A binder for this site on BamE, an outer membrane protein assembly factor from an unclassified Luteibacter, had to suit a chemically mixed surface: strands that intersperse hydroxyls and charges with small hydrophobic patches, bordered by loops rich in proline and glycine. Any polar group it covered would lose water and need another partner.

Target: MSKLDTVSGTEVTQEKLKSFQKGKTTRQEVIAALGHPPQKSEVLGNEVWTYPFTRITAMPTSPNVSESTVFEFDKKGVLLKAYKTGGTPGKSGNPMLDAAGM

Starting two-helix minibinder: MSKKLIKEVKAVEKIQRRNAINRFKIIMKHSLAKVKKLLAAGEKKLAKQAMAAMKLEMKNFQAEQKTLKAHKKEKYDEARKQS

The two are predicted to dock like this:
């Protein structure tokens, strides 16, 4: 990330996303890692947290980034799913993560 | 019963789609300003590269819309199984 870039929200790298364990990670562990989510909803009885992120790049030839990271927890507060909805396909604003795909 | 759960899925997807559109509008505003500034400065080569970056941003937005649609379908399938 360039120091001149303007960022807002919470950047969740693909490496960080993979560190959360489906079936084991709790809501409190995600808060400890990322802070409280700015967006919460409920779908089919499961709590859904959304962490939006934007980067406005200082270099005009570098693409701006818009993405969200979504966590879904079961009724016991244990992680069911974690995924990204956006950014460059196979990209998260980090070139190394882009090689891993979406 | 299944109708109620499907409405719930639609409402959440609508919010997610609206938020993605709003973020994309912000992204495009900044991208267009960058291209305009470079053209005004006579930097035609850099402006062309900034336009390419903007096109990639548009493709990424399209991919985001496809991702949201795919997750909506998954939730529909889950809602039908719970009915």
């Amino acid at each position: 990330m360039s120091k001149l870039d303007t960022v807002s929200g919470t950047e969740v790298t693909q490496e960080k996303l993979k560190s959360f364990q489906k079936g084991k990670t709790t809501r409190q562990e995600v808060i400890a890692a990322l802070g409280h989510p700015p967006q919460k909803s409920e779908v089919l009885g499961n709590e859904v947290w959304t962490y939006p992120f934007t980067r406005i790049t200082a270099m005009p030839t570098s693409p701006n980034v818009s993405e969200s990271t979504v966590f879904e927890f079961d009724k016991k507060g244990v992680l069911l799913k974690a995924y990204k909805t956006g950014g460059t396909p196979g990209k998260s604003g980090n070139p190394m993560l882009d090689a891993a795909g979406m | 019963m299944s109708k109620k759960l499907i409405k719930e899925v639609k409402a959440v997807e609508k919010i997610q789609r609206r938020n993605a559109i709003n973020r994309f509008k912000i992204i495009m505003k900044h991208s267009l300003a960058k291209v305009k500034k470079l053209l005004a400065a006579g930097e035609k080569k850099l402006a062309k590269q900034a336009m390419a970056a903007m096109k990639l941003e548009m493709k990424n937005f399209q991919a985001e819309q496809k991702t949201l649609k795919a997750h909506k379908k998954e939730k529909y399938d889950e809602a039908r199984k719970q009915s």

Structures and effects alike were computed, not measured, by comparing predicted interfaces. Each mutant was made from the best design so far, the parent, and its substitutions were carried forward only if it improved on that parent. Substituted residues always belong to the binder.

## A53→E and N60→K

On helix 2, A53 lay against target P63, and N60 against G87 and P89. The modelled interface deteriorated sharply. The binder shifted, with E53 hydrogen-bonding to target N64 and K60 only grazing it. Long, charged side chains may have fitted these loops poorly.

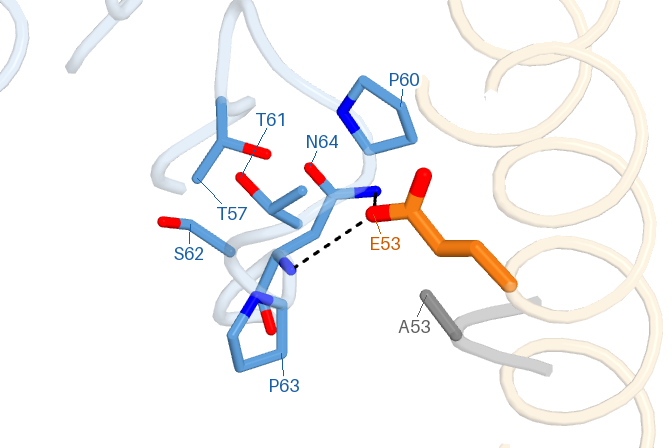
A53→E near target P63 and N64, with the old side chain gray, the new one orange and target residues blue, as in all close-ups. In every panel, a dashed line is a polar contact in that particular model; some don't hold up in repeat predictions, and the text doesn't count them.

## K34→E and E64→I

Helix 1's K34 hydrogen-bonded to target T57 and N64 and touched P60, while E64 rested on T85 and G86. A large deterioration followed in the model. In a shifted pose, E34 found no steady partner and I64 lay along target G86 to T88. Glutamate cannot replace lysine as a hydrogen-bond donor, though either substitution could have been responsible.

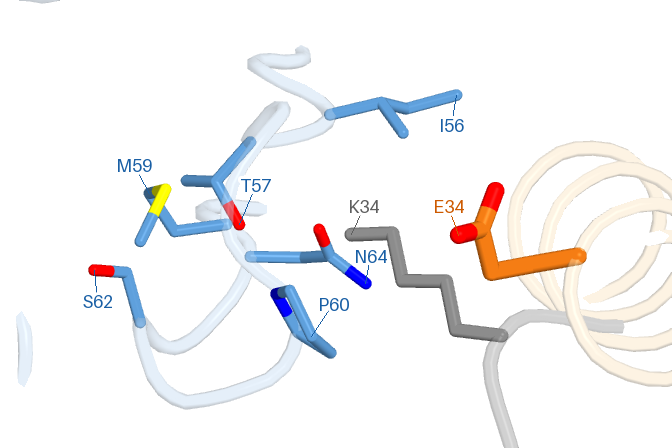
K34→E beside target T57, P60 and N64.

## R23→A and L68→M

R23 hydrogen-bonded to target S66 and S68, and L68 touched T85. The modelled interface was essentially unchanged. A23 merely brushed the strands and M68 made no steady contact, so the original interactions seemed dispensable here.

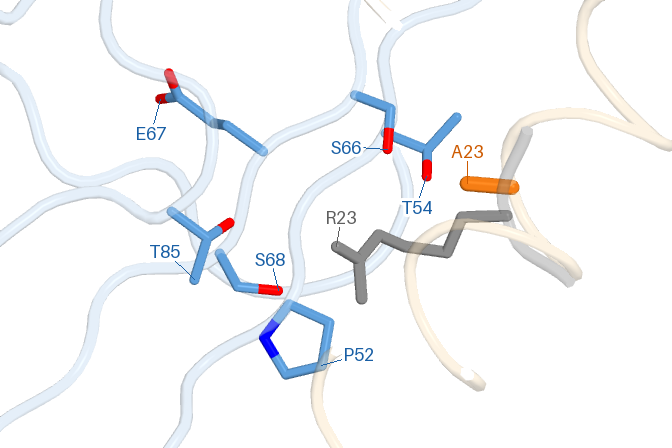
R23→A opposite target T54, S66 and S68.

## K34→A and A79→V

This mutant paired removal of K34's bonds to target T57 and N64 with enlargement of A79, which touched L44. The modelled interface held level. A34 grazed target P60, and V79 stayed on L44. Exposed hydrogen bonds compete with water, which may explain the tolerance.

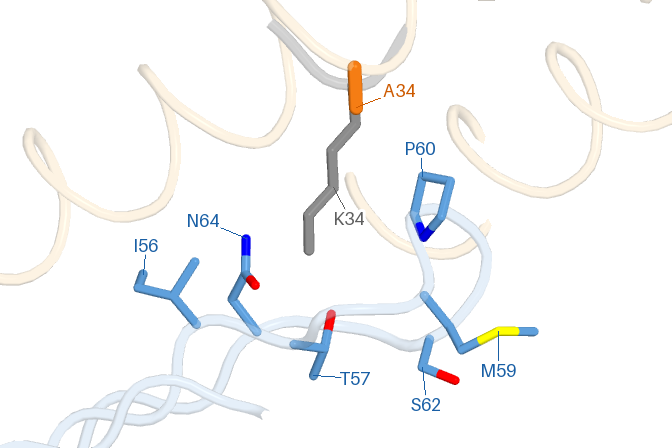
K34→A near target T57, P60 and N64.

## E8→Y and Q16→M

E8 touched target V43 and hydrogen-bonded to the L44 backbone; Q16 skimmed Y83. There was little net change in the modelled interface. The binder moved, Y8 bonding to target E72 and M16 meeting Y83 and T85. Losses elsewhere, including binder L5 against target L44, perhaps offset these gains.

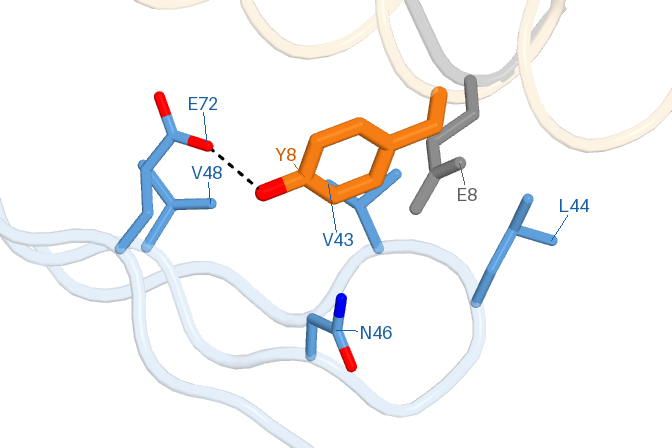
E8→Y near target V43, L44 and E72, with the old binder laid onto the new pose.

## E57→K and A63→Y

E57 lay against target P63 and hydrogen-bonded to N64's backbone and side chain; A63 had no steady contact. The modelled interface deteriorated badly. In the shifted pose, K57 kept only a backbone bond to N64, and Y63 reached target M96. Lysine's amine cannot accept hydrogen bonds, a plausible cost, though the bulky tyrosine may have contributed.

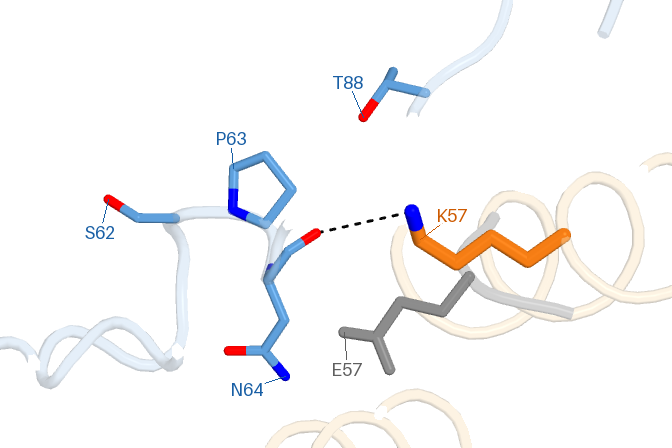
E57→K beside target P63 and N64.

## Q49→E and K75→A

Q49 touched target T61. K75 touched V43 and formed a salt bridge with E72, but lay near the like-charged K81. The modelled interface stayed much the same. E49 remained on T61, while A75 lost contact, possibly shedding attraction and repulsion in similar measure.

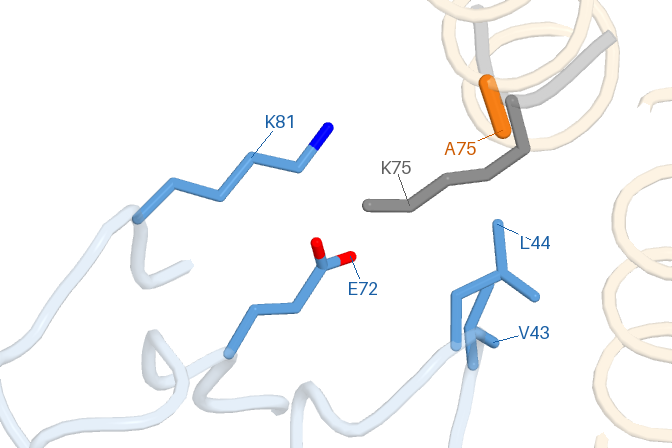
K75→A near target V43, E72 and K81.

## A53→F and E64→H

A53 sat against target P63, and E64 against T85 and G86. Here the modelled interface deteriorated. F53 spread over target P60 to P63 and H64 hydrogen-bonded to T85, but the pose shifted and binder E57 left P63. The added bulk at 53 may have displaced useful neighbours.

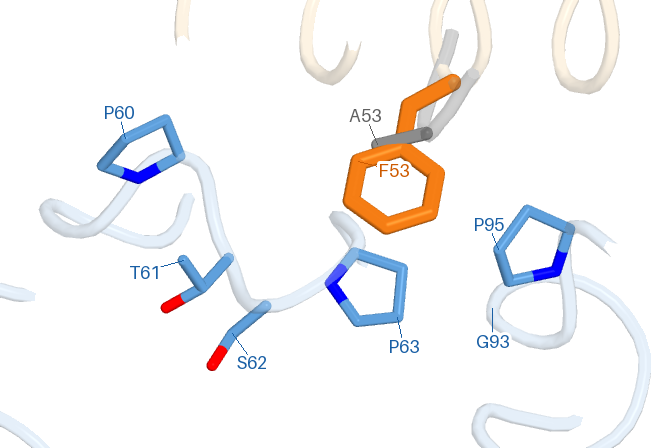
A53→F against the target loop from P60 to P63.

## I27→V and E57→D

I27 touched target N64 and S66, and E57 engaged P63 and N64. The modelled interface improved, and this mutant became the parent. V27 still touched N64, D57 preserved the hydrogen bonding, and binder A53 gained contact with target T61 and S62. Each side chain lost a carbon, probably letting the loop settle closer, though their contributions were not separated.

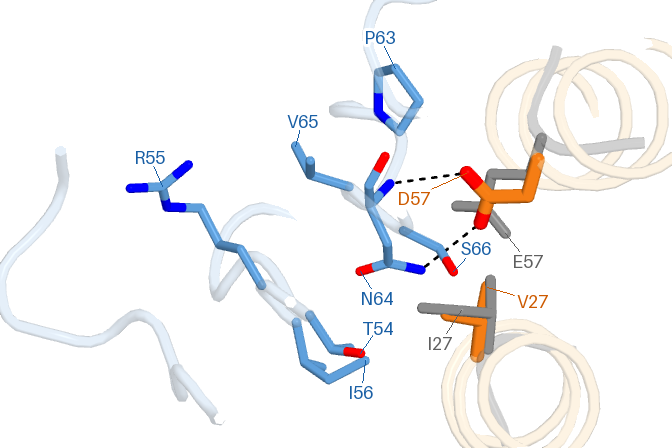
I27→V and E57→D around target P63, N64 and S66.

## I15→V and A50→H

I15 only skimmed target S41, whereas A50 lay against P60. The modelled interface suffered a steep deterioration. V15 remained peripheral, H50 met target A58, and the displaced binder lost its V27 and S31 contacts with N64. The imidazole was probably too large for alanine's place.

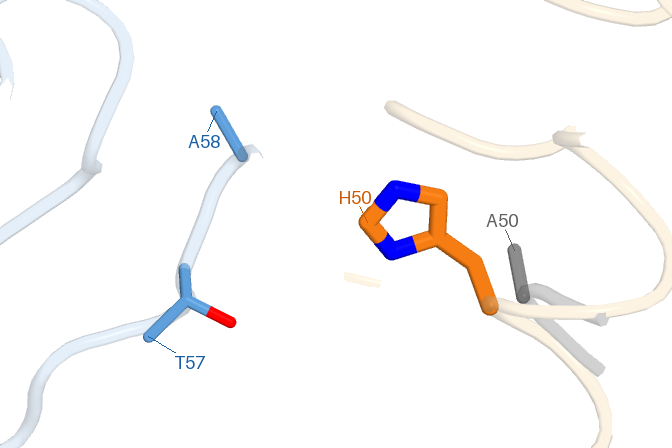
A50→H near target T57 and A58, with the old binder laid onto the new pose.

## D57→T and H71→N

D57 hydrogen-bonded to target N64, and H71 rested on Y83. No appreciable change appeared in the modelled interface. T57 retained contact with N64 and a bond to its backbone, while N71 bonded to target K81 and Y83. A carboxylate at 57 therefore seemed optional, at least in this pairing.

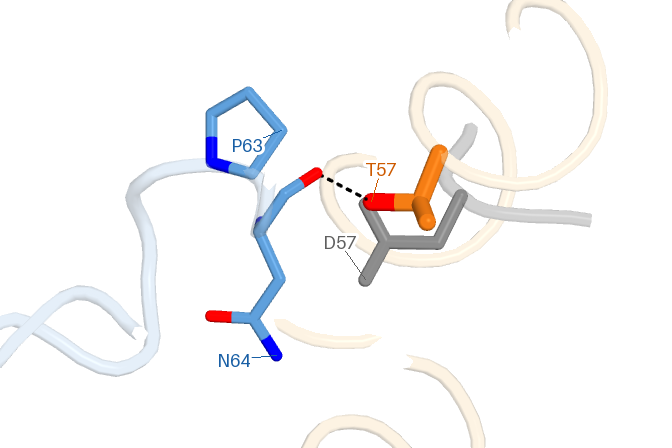
D57→T beside target P63 and N64.

## Q49→S and E64→Y

Q49 touched target T61; in this parent, E64 lay on T85 and G86 and also hydrogen-bonded to T85. The modelled interface deteriorated severely. The binder could not be placed reliably, leaving no new contacts to interpret. Crowding by tyrosine was possible but unproven.

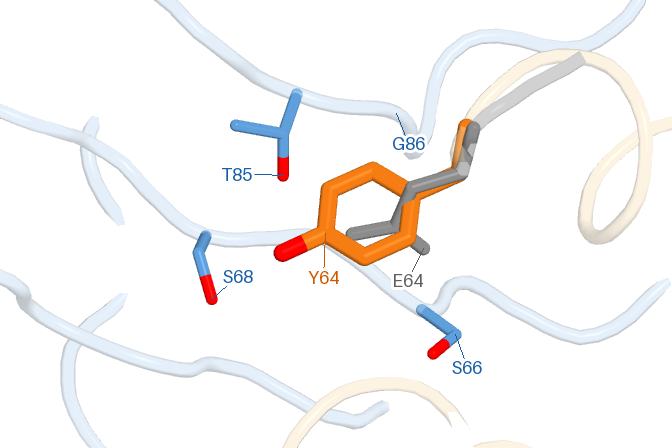
E64→Y near target T85 and G86, with the mutant laid onto the parent's pose.

## K34→Q and E78→Y

K34 engaged target T57, P60 and N64, while E78 sat near the like-charged E72. The result was a marked deterioration of the modelled interface. Q34 bonded to the target A58 backbone instead, Y78 had no steady partner, and binder A53 and D57 lost loop contacts. Since alanine had been tolerated at 34, glutamine may have drawn the loop out of position, or tyrosine shared the blame.

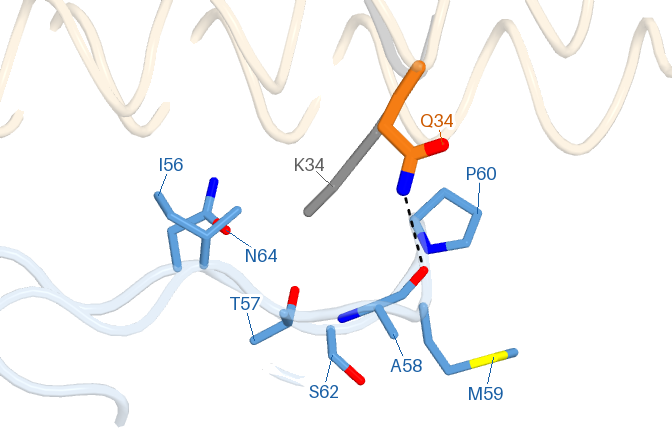
K34→Q near target T57, A58 and N64.

## R23→N and K34→A

R23 bonded to target S66 and S68 and touched E67; K34 bonded to T57 and N64. With both replaced, the modelled interface deteriorated. N23 touched target T54, and A34 scarcely reached P60. Each residue had been dispensable in the starting design, so perhaps one covered for the other, although the parent and the substitution at 23 also differed.

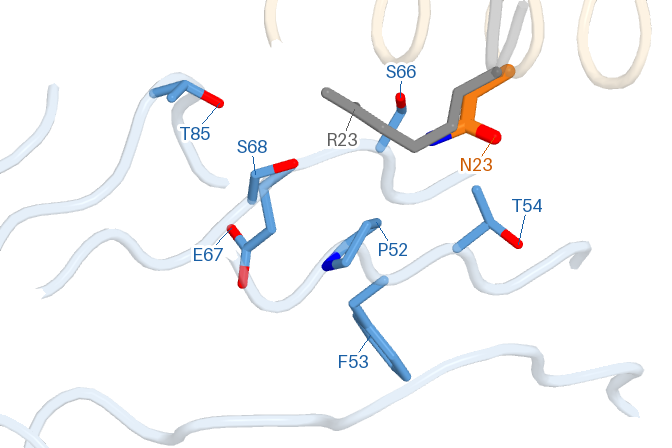
R23→N opposite target T54, S66 and S68.

## Q16→F and A63→N

Q16 hovered at the edge of contact with target V48, T50, V70 and Y83, and A63 had no steady partner. An improvement in the modelled interface made this mutant the parent. F16 settled onto V48 and V70, binder N19 gained contacts with target P52 and S68, and N63 just brushed P89. Covering the valines with an aromatic ring was the likelier cause, though it was never tested alone.

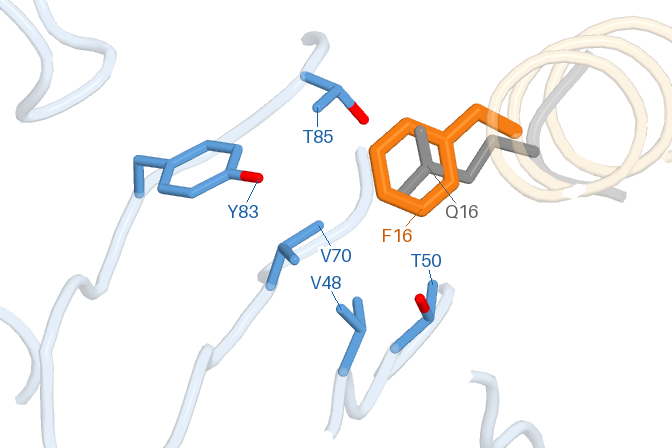
Q16→F over target V48, V70 and Y83.

## D57→S and E74→H

D57 engaged target P63 and N64; E74 formed a salt bridge with K81 and a hydrogen bond to N94. The modelled interface deteriorated relative to the new parent. S57 hardly reached N64, and H74 exchanged its polar partners for contact with target M96. Either loss could account for the decline.

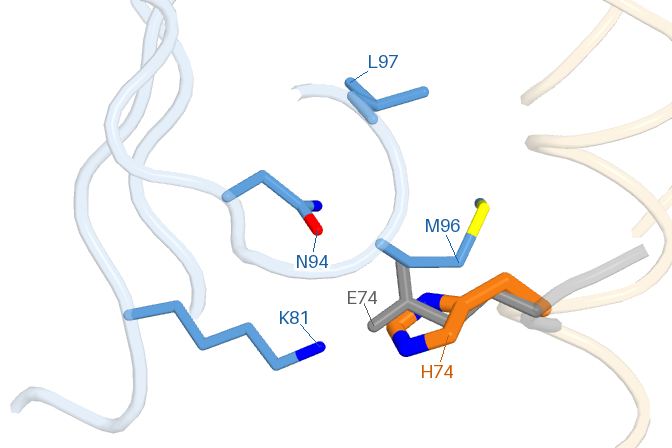
E74→H near target K81, N94 and M96.

## L56→I and E64→S

L56 lay on target P63, and E64 on T85 and G86. This pair brought a large deterioration in the modelled interface. I56 still touched P63, S64 kept only G86, and binder N19 lost P52 and S68. Serine may have been too short to reach T85, but these modest contact changes did not fully explain the drop.

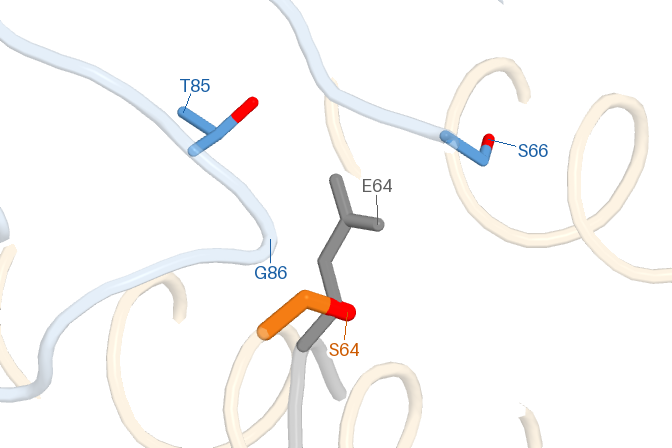
E64→S beside target T85 and G86.

## What the target wants

The best design carried I27→V, E57→D, Q16→F and A63→N, and its confidently predicted interface improved on the starting one.

Final sequence: MSKKLIKEVKAVEKIFRRNAINRFKIVMKHSLAKVKKLLAAGEKKLAKQAMAAMKLDMKNFQNEQKTLKAHKKEKYDEARKQS

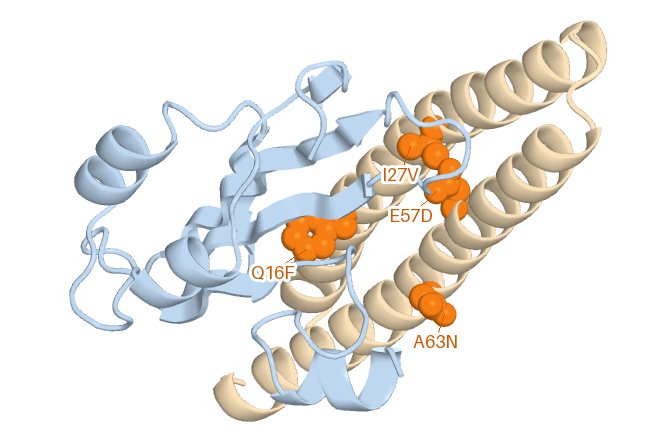
The final complex, with the target pale blue, the binder pale orange and the side chains that differ from the start as orange spheres.

With every substitution made in a pair, the lessons remain inferences. The predictions favor a close fit around the target's P60 to N64 loop: small side chains at binder 50 and 53, a compact hydrophobe at 27, and a short hydrogen-bonding residue at 57, where aspartate and threonine both held N64. Over the strands, they favor an aromatic ring at binder 16 covering target V48 and V70.

They also favor retaining binder E64 against target T85 and G86, since every mutant replacing it deteriorated, and E74 opposite target K81. Binder R23 and K34 seemed best kept as hydrogen-bond donors, although each could be trimmed in the starting design; positions 8, 68, 71, 75 and 79 tolerated change. The substitutions to avoid, on these predictions, are bulk at 50 or 53, lysine or serine at 57, glutamate or glutamine at 34, and removal of R23 and K34 together.